# A three-helix minibinder on a mussel HEPN domain

The surface this binder covers is made of helices and a stretch of loops, with basic side chains, aromatic rings and methionines lying close together. It belongs to the DZIP3-like HEPN domain-containing protein of Mytilus edulis. All structures and binding outcomes here are computed, and none has been measured.

Target sequence: MMAPLLEEEENYIRLALLLKGVSPRAVRTFFDKEFPPTYLPSTLNKNYNTLNLTSVNQPINGFDCLPLPGETTPGPDLARIKWYRNILAHHDSNTMPTGDFNTAWTNVVDAVSRLGGVPMNQECQELKVKILDQSNQEIMLEIKQSQEEMKELRRTMDIENSTIRENLRDLQDSHSTLQTEHSSTTKS

Starting binder, 63 residues: MSRRERQVRALFRLARAYKRFRRSGFRSPRLFREFEEALRRVEALGVPGLDFLDLMDVIEEAA

Here is the predicted structure of the unmutated complex.
């Protein structure tokens, strides 16, 4: 507890580097193994449950909670990564107590290692002992920039989605051209 | 069309392709190819600060 404020700032930055720098590549590595670009129709049935990570391979408590420790399949591991990324994105102080850091670090490294394999684990071990420098400010700025880009992107998509829904509703409600079969056009 | 508008349209295309592919039970080779193409297009356009996990979140929210 009496660790210098610098240690808790370093904890936050190491976790940020893990979650923004390594975890997306681990997940992408897993995705590419499951669905290579030359994927053939016959292999699609084999990987049905893997592709449905958000519906079929969900952790027992969903993606809004930290999965139980025994849940070590890809869905729960993705949920662990997403859960900690959300915590990082909403963290106000840019610090993390060492106990919380150790717990988060272990959970995320285990998930990253299972998804991305030995090379990703080696990256995590190197990151844990990396001497941090000016990158503190750059990582903080990158996280804030990513949050702002996501907000702007979501706002733009919400506006366009509303426009699309209005146009679709107008087409479905067109009574002057489609009077004879409205059951096929009465979607809301 | 602005770069932001191109990014947004590509993301909607990706979300729609994912939703259609998922609704098919992940069994349609044509829908898989459409999903893969849409994903590659979004990645080629690039959105600064958005990684693959952010893309997954966005398409789930938009779908």

Each mutant is made from the current lead, the best design so far, and compared with it. Mutations always refer to the binder and are carried forward only where stated.

## The binder's loops and their neighbours

The first mutant combines p.Gly25His, p.Asp51Trp and p.Phe52Lys. Binder Gly25 grazes target Tyr48, Asp51 forms salt bridges with target Lys20 and Arg85, and Phe52 rests on target Val27, Arg28 and Phe31. Predicted binding is greatly diminished, and no reliable pose emerges. Removing an acid and adding a lysine beside basic target residues are both plausible causes.

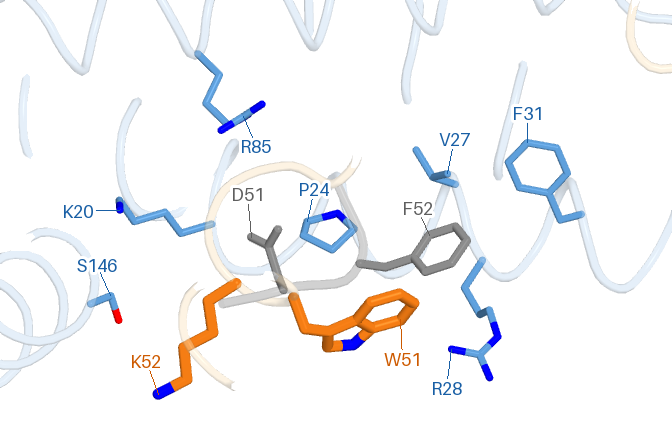
Mutations p.Asp51Trp and p.Phe52Lys near target Lys20, Phe31 and Arg85, with old side chains gray, new ones orange and target residues blue. In every panel, a dashed line is a polar contact in that particular model; the text counts only contacts that most of the models share.

Next come p.Arg27Val, p.Phe35Tyr and p.Asp51Leu. Binder Arg27 brushes target Leu44 and Asn45, binder Phe35 meets target Phe31, and Asp51 holds its salt bridges. Against the current lead, this mutant likely loses heavily on binding. The model cannot place it with confidence. Leucine is near aspartate in size but cannot pair with a charge, which may contribute.

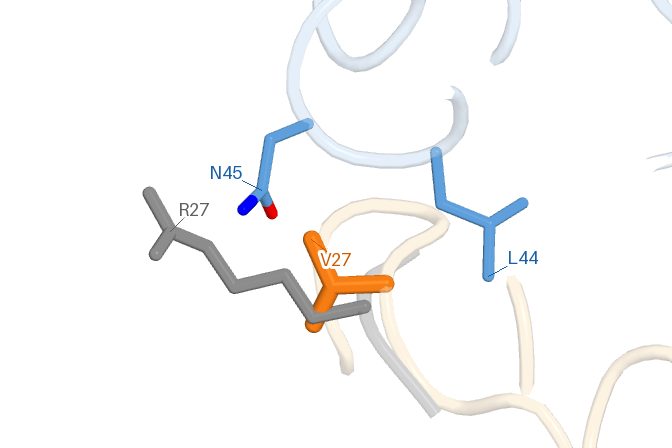
Mutation p.Arg27Val, laid onto the earlier pose, with target Leu44 and Asn45.

Another mutant carries p.Arg27His, p.Pro48Met and p.Glu60Asp. Binder Arg27 and Pro48 make only glancing contacts, while Glu60 hydrogen-bonds to target Thr54. It is predicted to underperform the current lead. His27 finds no steady partner, Met48 skims target Glu149, and Asp60 only grazes target Lys82. The shorter acid may be unable to reach Thr54.

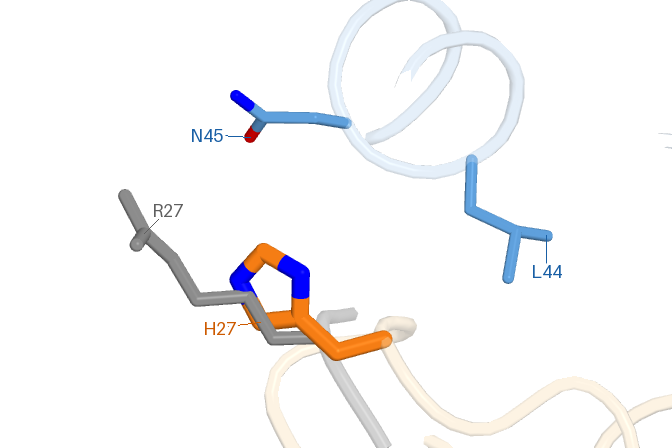
Mutation p.Arg27His with target Leu44 and Asn45.

The mutations p.Leu11Tyr, p.Gly25Ile and p.Asp51Glu replace a leucine lying on target Leu153 and Met157, the peripheral glycine and the bridging aspartate. Computed binding falls sharply, with no dependable pose. Glutamate keeps the charge, so either length also matters at binder position 51 or the other mutations do the damage. None of the Asp51 replacements is tested alone.

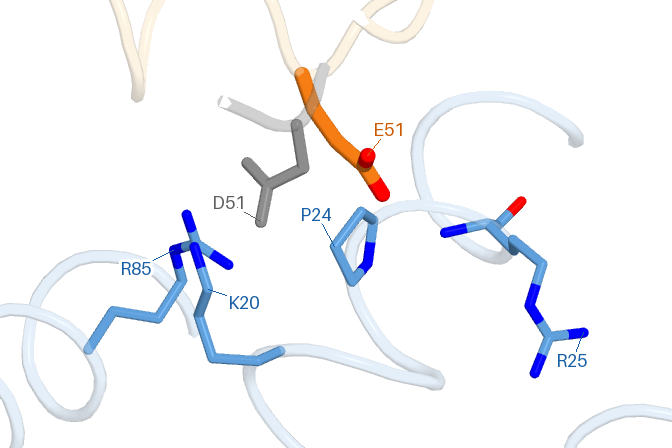
Mutation p.Asp51Glu, laid onto the earlier pose, with target Lys20, Pro24 and Arg85.

## Helix 2 and the flanking helices

The single mutation p.Glu36Arg changes a helix 2 residue that hardly reaches target Pro37. Against the current lead, it likely wins on binding, and it is carried forward. Arg36 forms a salt bridge with target Asp32, hydrogen-bonds to the backbone of target Phe35, and lies against target Phe31 and Pro37. These gains apparently outweigh the nearby positive charge of target Arg28.

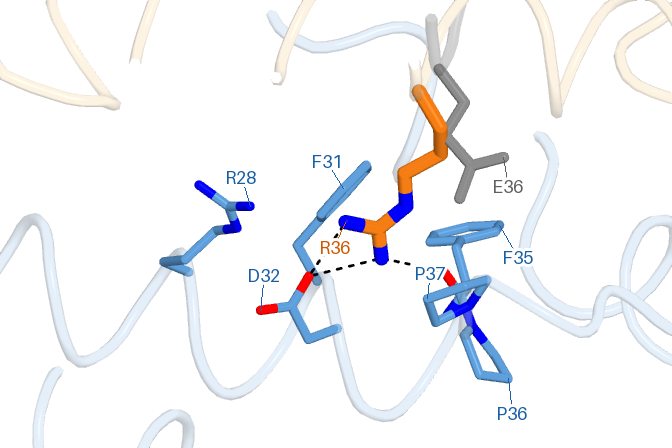
Mutation p.Glu36Arg with target Arg28, Phe31, Asp32, Phe35 and Pro37.

The following mutant carries p.Val8Ala, p.Phe21Leu and p.Leu39Phe. In the current lead, Val8 touches target Met157, Phe21 touches target Leu44, and Leu39 skims target Arg28 and Phe31. It is predicted to underperform by a wide margin. Ala8 still meets Met157 and Phe39 settles on Arg28 and Phe31, but Leu21 has no stable contact. Shrinking the helix 1 side chains may cost more than the new ring supplies.

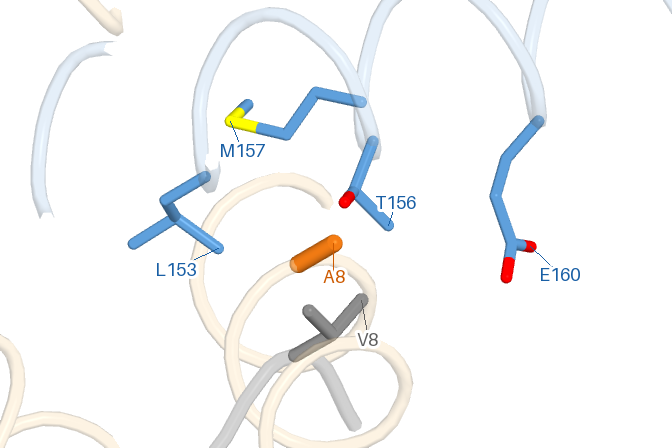
Mutation p.Val8Ala with target Leu153, Thr156, Met157 and Glu160.

Then p.Phe32His, p.Glu37Arg and p.Leu53Ile enter together. Binder Phe32 covers target Phe35, Pro36 and Tyr39, Glu37 has no steady partner, and binder Leu53 sits on target Pro24, Val27 and Arg85. Predicted binding is enhanced, and all three are carried forward. His32 keeps only target Phe35, which binder Phe21 and Phe26 now also touch, while Arg37 stays unengaged. Ile53 adds target Ser23 and Lys82 to the leucine's partners. Its branched shape may fit better, although no mutation can be credited individually.

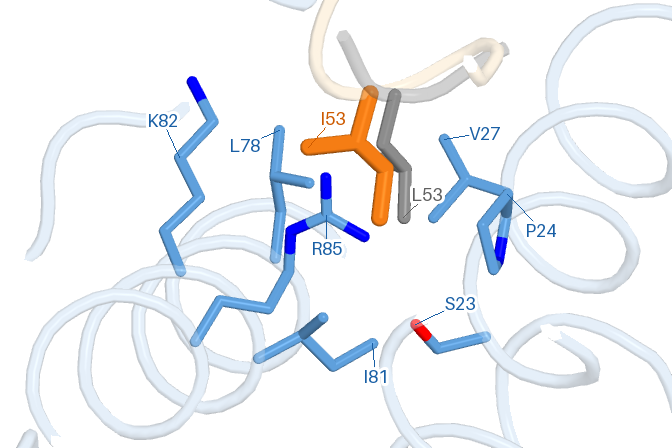
Mutation p.Leu53Ile with target Ser23, Pro24, Val27, Lys82 and Arg85.

The set p.Arg4Ala, p.Leu39Met and p.Phe52Tyr alters binder Arg4, paired with target Glu149, Leu39, at the edge of target Arg28, and Phe52, on target Val27, Arg28 and Phe31. Against the current lead, it likely loses badly on binding. Met39 reaches Phe31, but Ala4 cannot form a salt bridge, Tyr52 leaves Arg28, and binder Asp51 parts from target Lys20. The lost charge pairs offer a reasonable explanation.

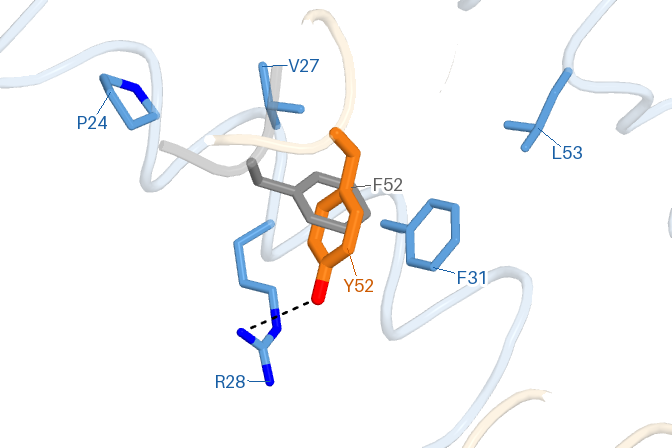
Mutation p.Phe52Tyr with target Val27, Arg28 and Phe31.

## The nonpolar faces of the helices

In helix 1, p.Phe12Leu replaces a ring lying across target Met157, Glu160 and Asn161. The mutant is predicted to roughly match the current lead, which stays unchanged. Leu12 gives up Asn161 but keeps the others, suggesting that nonpolar cover is enough here and aromaticity is dispensable.

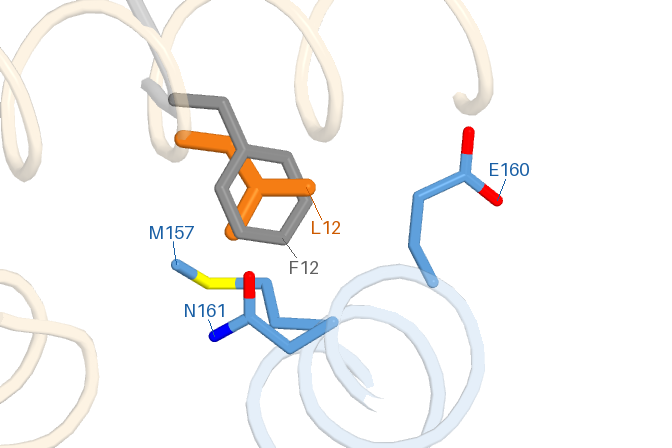
Mutation p.Phe12Leu with target Met157, Glu160 and Asn161.

With p.Leu39Val, p.Ile53Tyr and p.Val58Leu, the affected binder residues are Leu39 beside target Arg28, Ile53 in the patch around target Pro24 and Val27, and Val58 on target Met157. Modelled binding is diminished. Val39 skims target Phe31, and Leu58 adds target Met150 and Arg154. Tyr53 reaches target Ile81 and hydrogen-bonds to the backbone of target Leu78, but leaves Ser23 and Pro24. This patch may suit a compact side chain better.

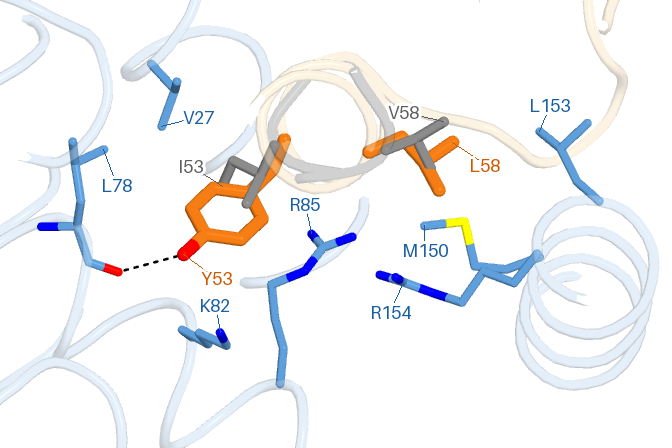
Mutations p.Ile53Tyr and p.Val58Leu with target Val27, Leu78, Arg85, Met150 and Arg154.

The mutation p.Phe35Leu removes the helix 2 ring that meets target Phe31. Against the current lead, it likely loses on binding by a large margin. Leu35 merely brushes target Phe35, and the distant bridge from binder Asp51 to target Lys20 disappears. The ring-to-ring contact probably helps seat the whole binder, so a swap tolerated at position 12 is costly here.

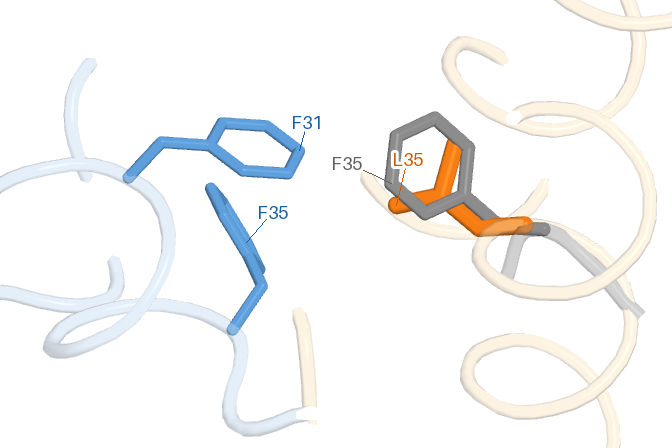
Mutation p.Phe35Leu with target Phe31 and Phe35.

## Charged contacts and connecting loops

The p.Arg36Gln mutant alters the arginine that engages target Asp32, Phe31, Phe35 and Pro37. It is predicted to fall far short of the current lead. Gln36 retains the backbone hydrogen bond and the Pro37 contact, but loses Asp32 and Phe31. Since both glutamate and glutamine fare worse than arginine, positive charge and reach seem to be what this position rewards.

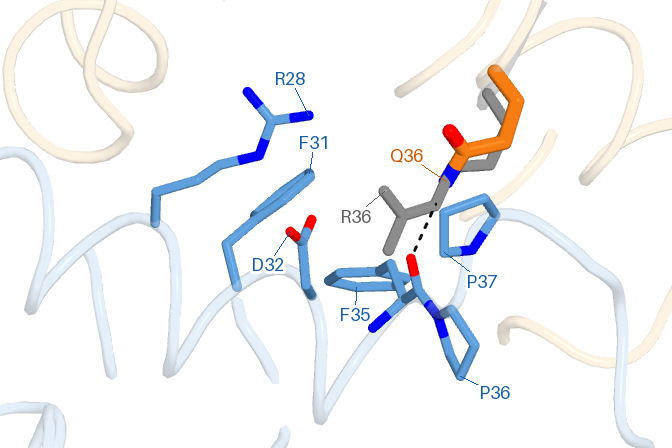
Mutation p.Arg36Gln with target Phe31, Asp32, Phe35 and Pro37.

In the loop before helix 3, p.Gly49Ser changes a residue that lightly touches target Lys20, Ser146 and Met150. Predicted binding is strongly diminished. Ser49 makes no lasting contact, and binder Asp51 and Asp54 both lose Lys20. Glycine may permit a backbone turn or close approach that positions these acids.

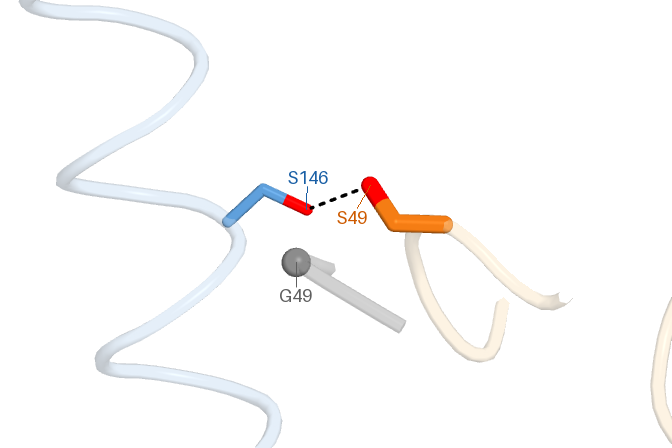
Mutation p.Gly49Ser with target Ser146, the old binder laid onto the new pose.

Near the end of helix 3, p.Glu61Leu replaces the salt-bridge partner of target Arg154. Against the current lead, it likely binds far less well. Leu61 lies along Arg154 and its backbone hydrogen-bonds to target Asn161, but nonpolar contact seems a poor substitute for the charge pair.

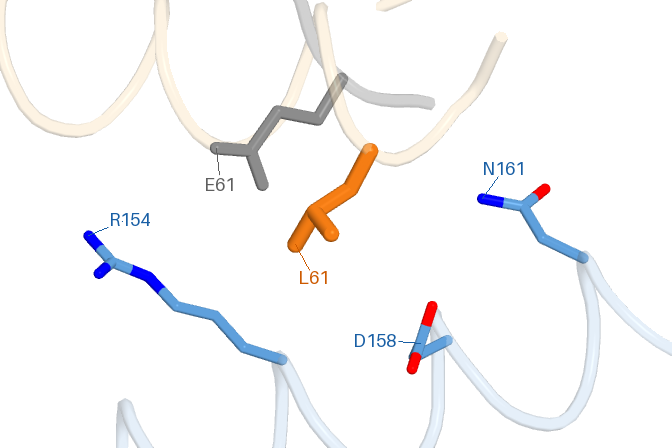
Mutation p.Glu61Leu with target Arg154, Asp158 and Asn161.

A further mutant carries p.Phe26Met, p.Leu50Phe and p.Asp54Asn. Binder Phe26 touches target Phe35, Tyr48 and Leu51, Leu50 touches target Met150, and Asp54 bridges target Lys20 and Arg85. It is predicted to underperform the current lead severely. Met26 keeps only Phe35, Phe50 stays on Met150, and Asn54 just grazes target Arg154. Binder Asp51 also loses Lys20. Neutralizing Asp54 is a likely contributor, though the lost ring at position 26 may share the blame.

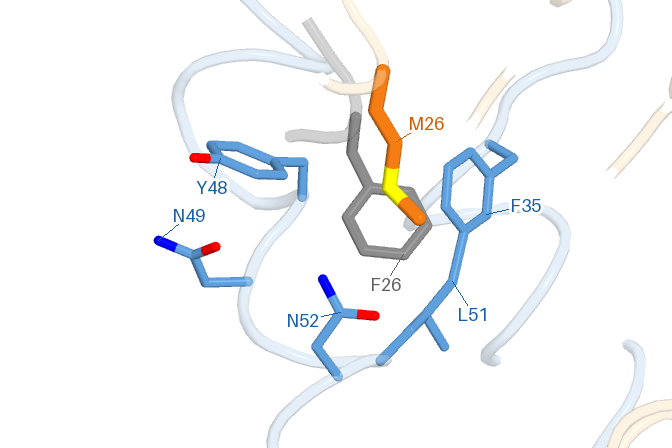
Mutation p.Phe26Met with target Phe35, Tyr48 and Leu51.

The combination p.Arg4Ile, p.Phe52Tyr and p.Glu61Asp revisits the binder's partners for target Glu149, Phe31 and Arg154, respectively. Computed binding is much diminished. Asp61 preserves its salt bridge, but Ile4 trades the Glu149 pairing for contact with target Glu152. Tyr52 reaches target Leu78 and again leaves Arg28, while binder Asp51 loses target Lys20. Both Tyr52 mutants also lack Arg4, so these effects cannot be separated.

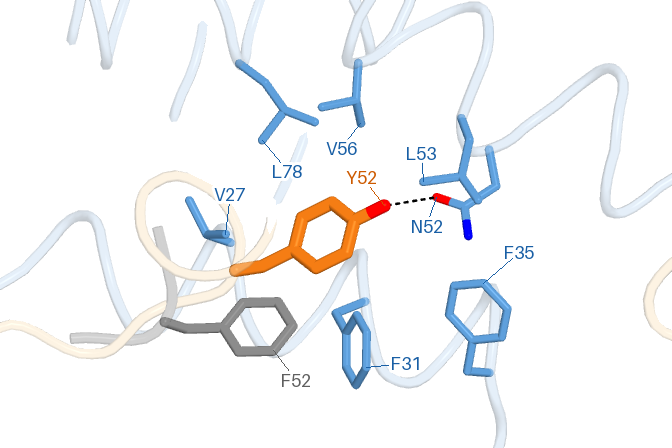
Mutation p.Phe52Tyr with target Val27, Phe31 and Leu78.

The mutation p.Leu50Gln replaces the loop residue resting on target Met150. Against the current lead, it likely suffers a large loss of binding. No trustworthy pose remains to explain this, but a polar amide plausibly makes a poor partner for methionine and may unsettle the loop leading to binder Asp51.

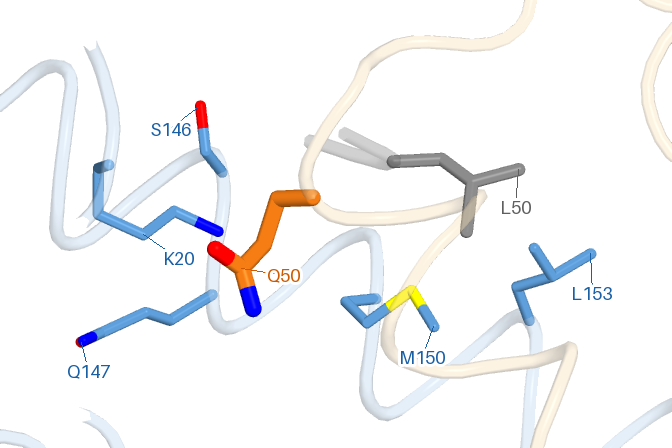
Mutation p.Leu50Gln, laid onto the earlier pose, with target Lys20, Met150 and Leu153.

## The interface as a whole

The best design carries p.Phe32His, p.Glu36Arg, p.Glu37Arg and p.Leu53Ile. It is predicted to bind far better than the starting binder, with a confidently modelled interface.

Final binder: MSRRERQVRALFRLARAYKRFRRSGFRSPRLHREFRRALRRVEALGVPGLDFIDLMDVIEEAA

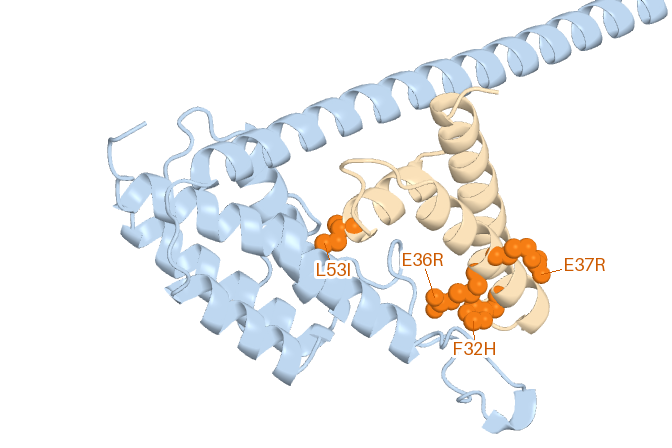
The final complex, with the target pale blue, the binder pale orange and side chains that differ from the start as orange spheres.

Single mutations give the firmest guidance. The predictions favor arginine at binder position 36 for target Asp32, phenylalanine at 35 for target Phe31, and an acid at 61 for target Arg154. They also favor glycine at 49 and nonpolar leucine at 50, beside target Met150. Position 12 accepts phenylalanine or leucine.

Combined mutations point less decisively to aspartates at binder positions 51 and 54, facing target Lys20 and Arg85, with phenylalanine at 52 and a compact hydrophobic residue at 53. They also support keeping binder Arg4 for target Glu149 and Glu60 for target Thr54.

The changes to avoid are those that neutralize paired charges, add a side chain at binder position 49, make position 50 polar or remove the ring at 35. The bridge from binder Asp51 to target Lys20 vanishes in many mutants predicted to bind worse, even when the mutation lies far away, so the predictions favor designs that leave this loop seated.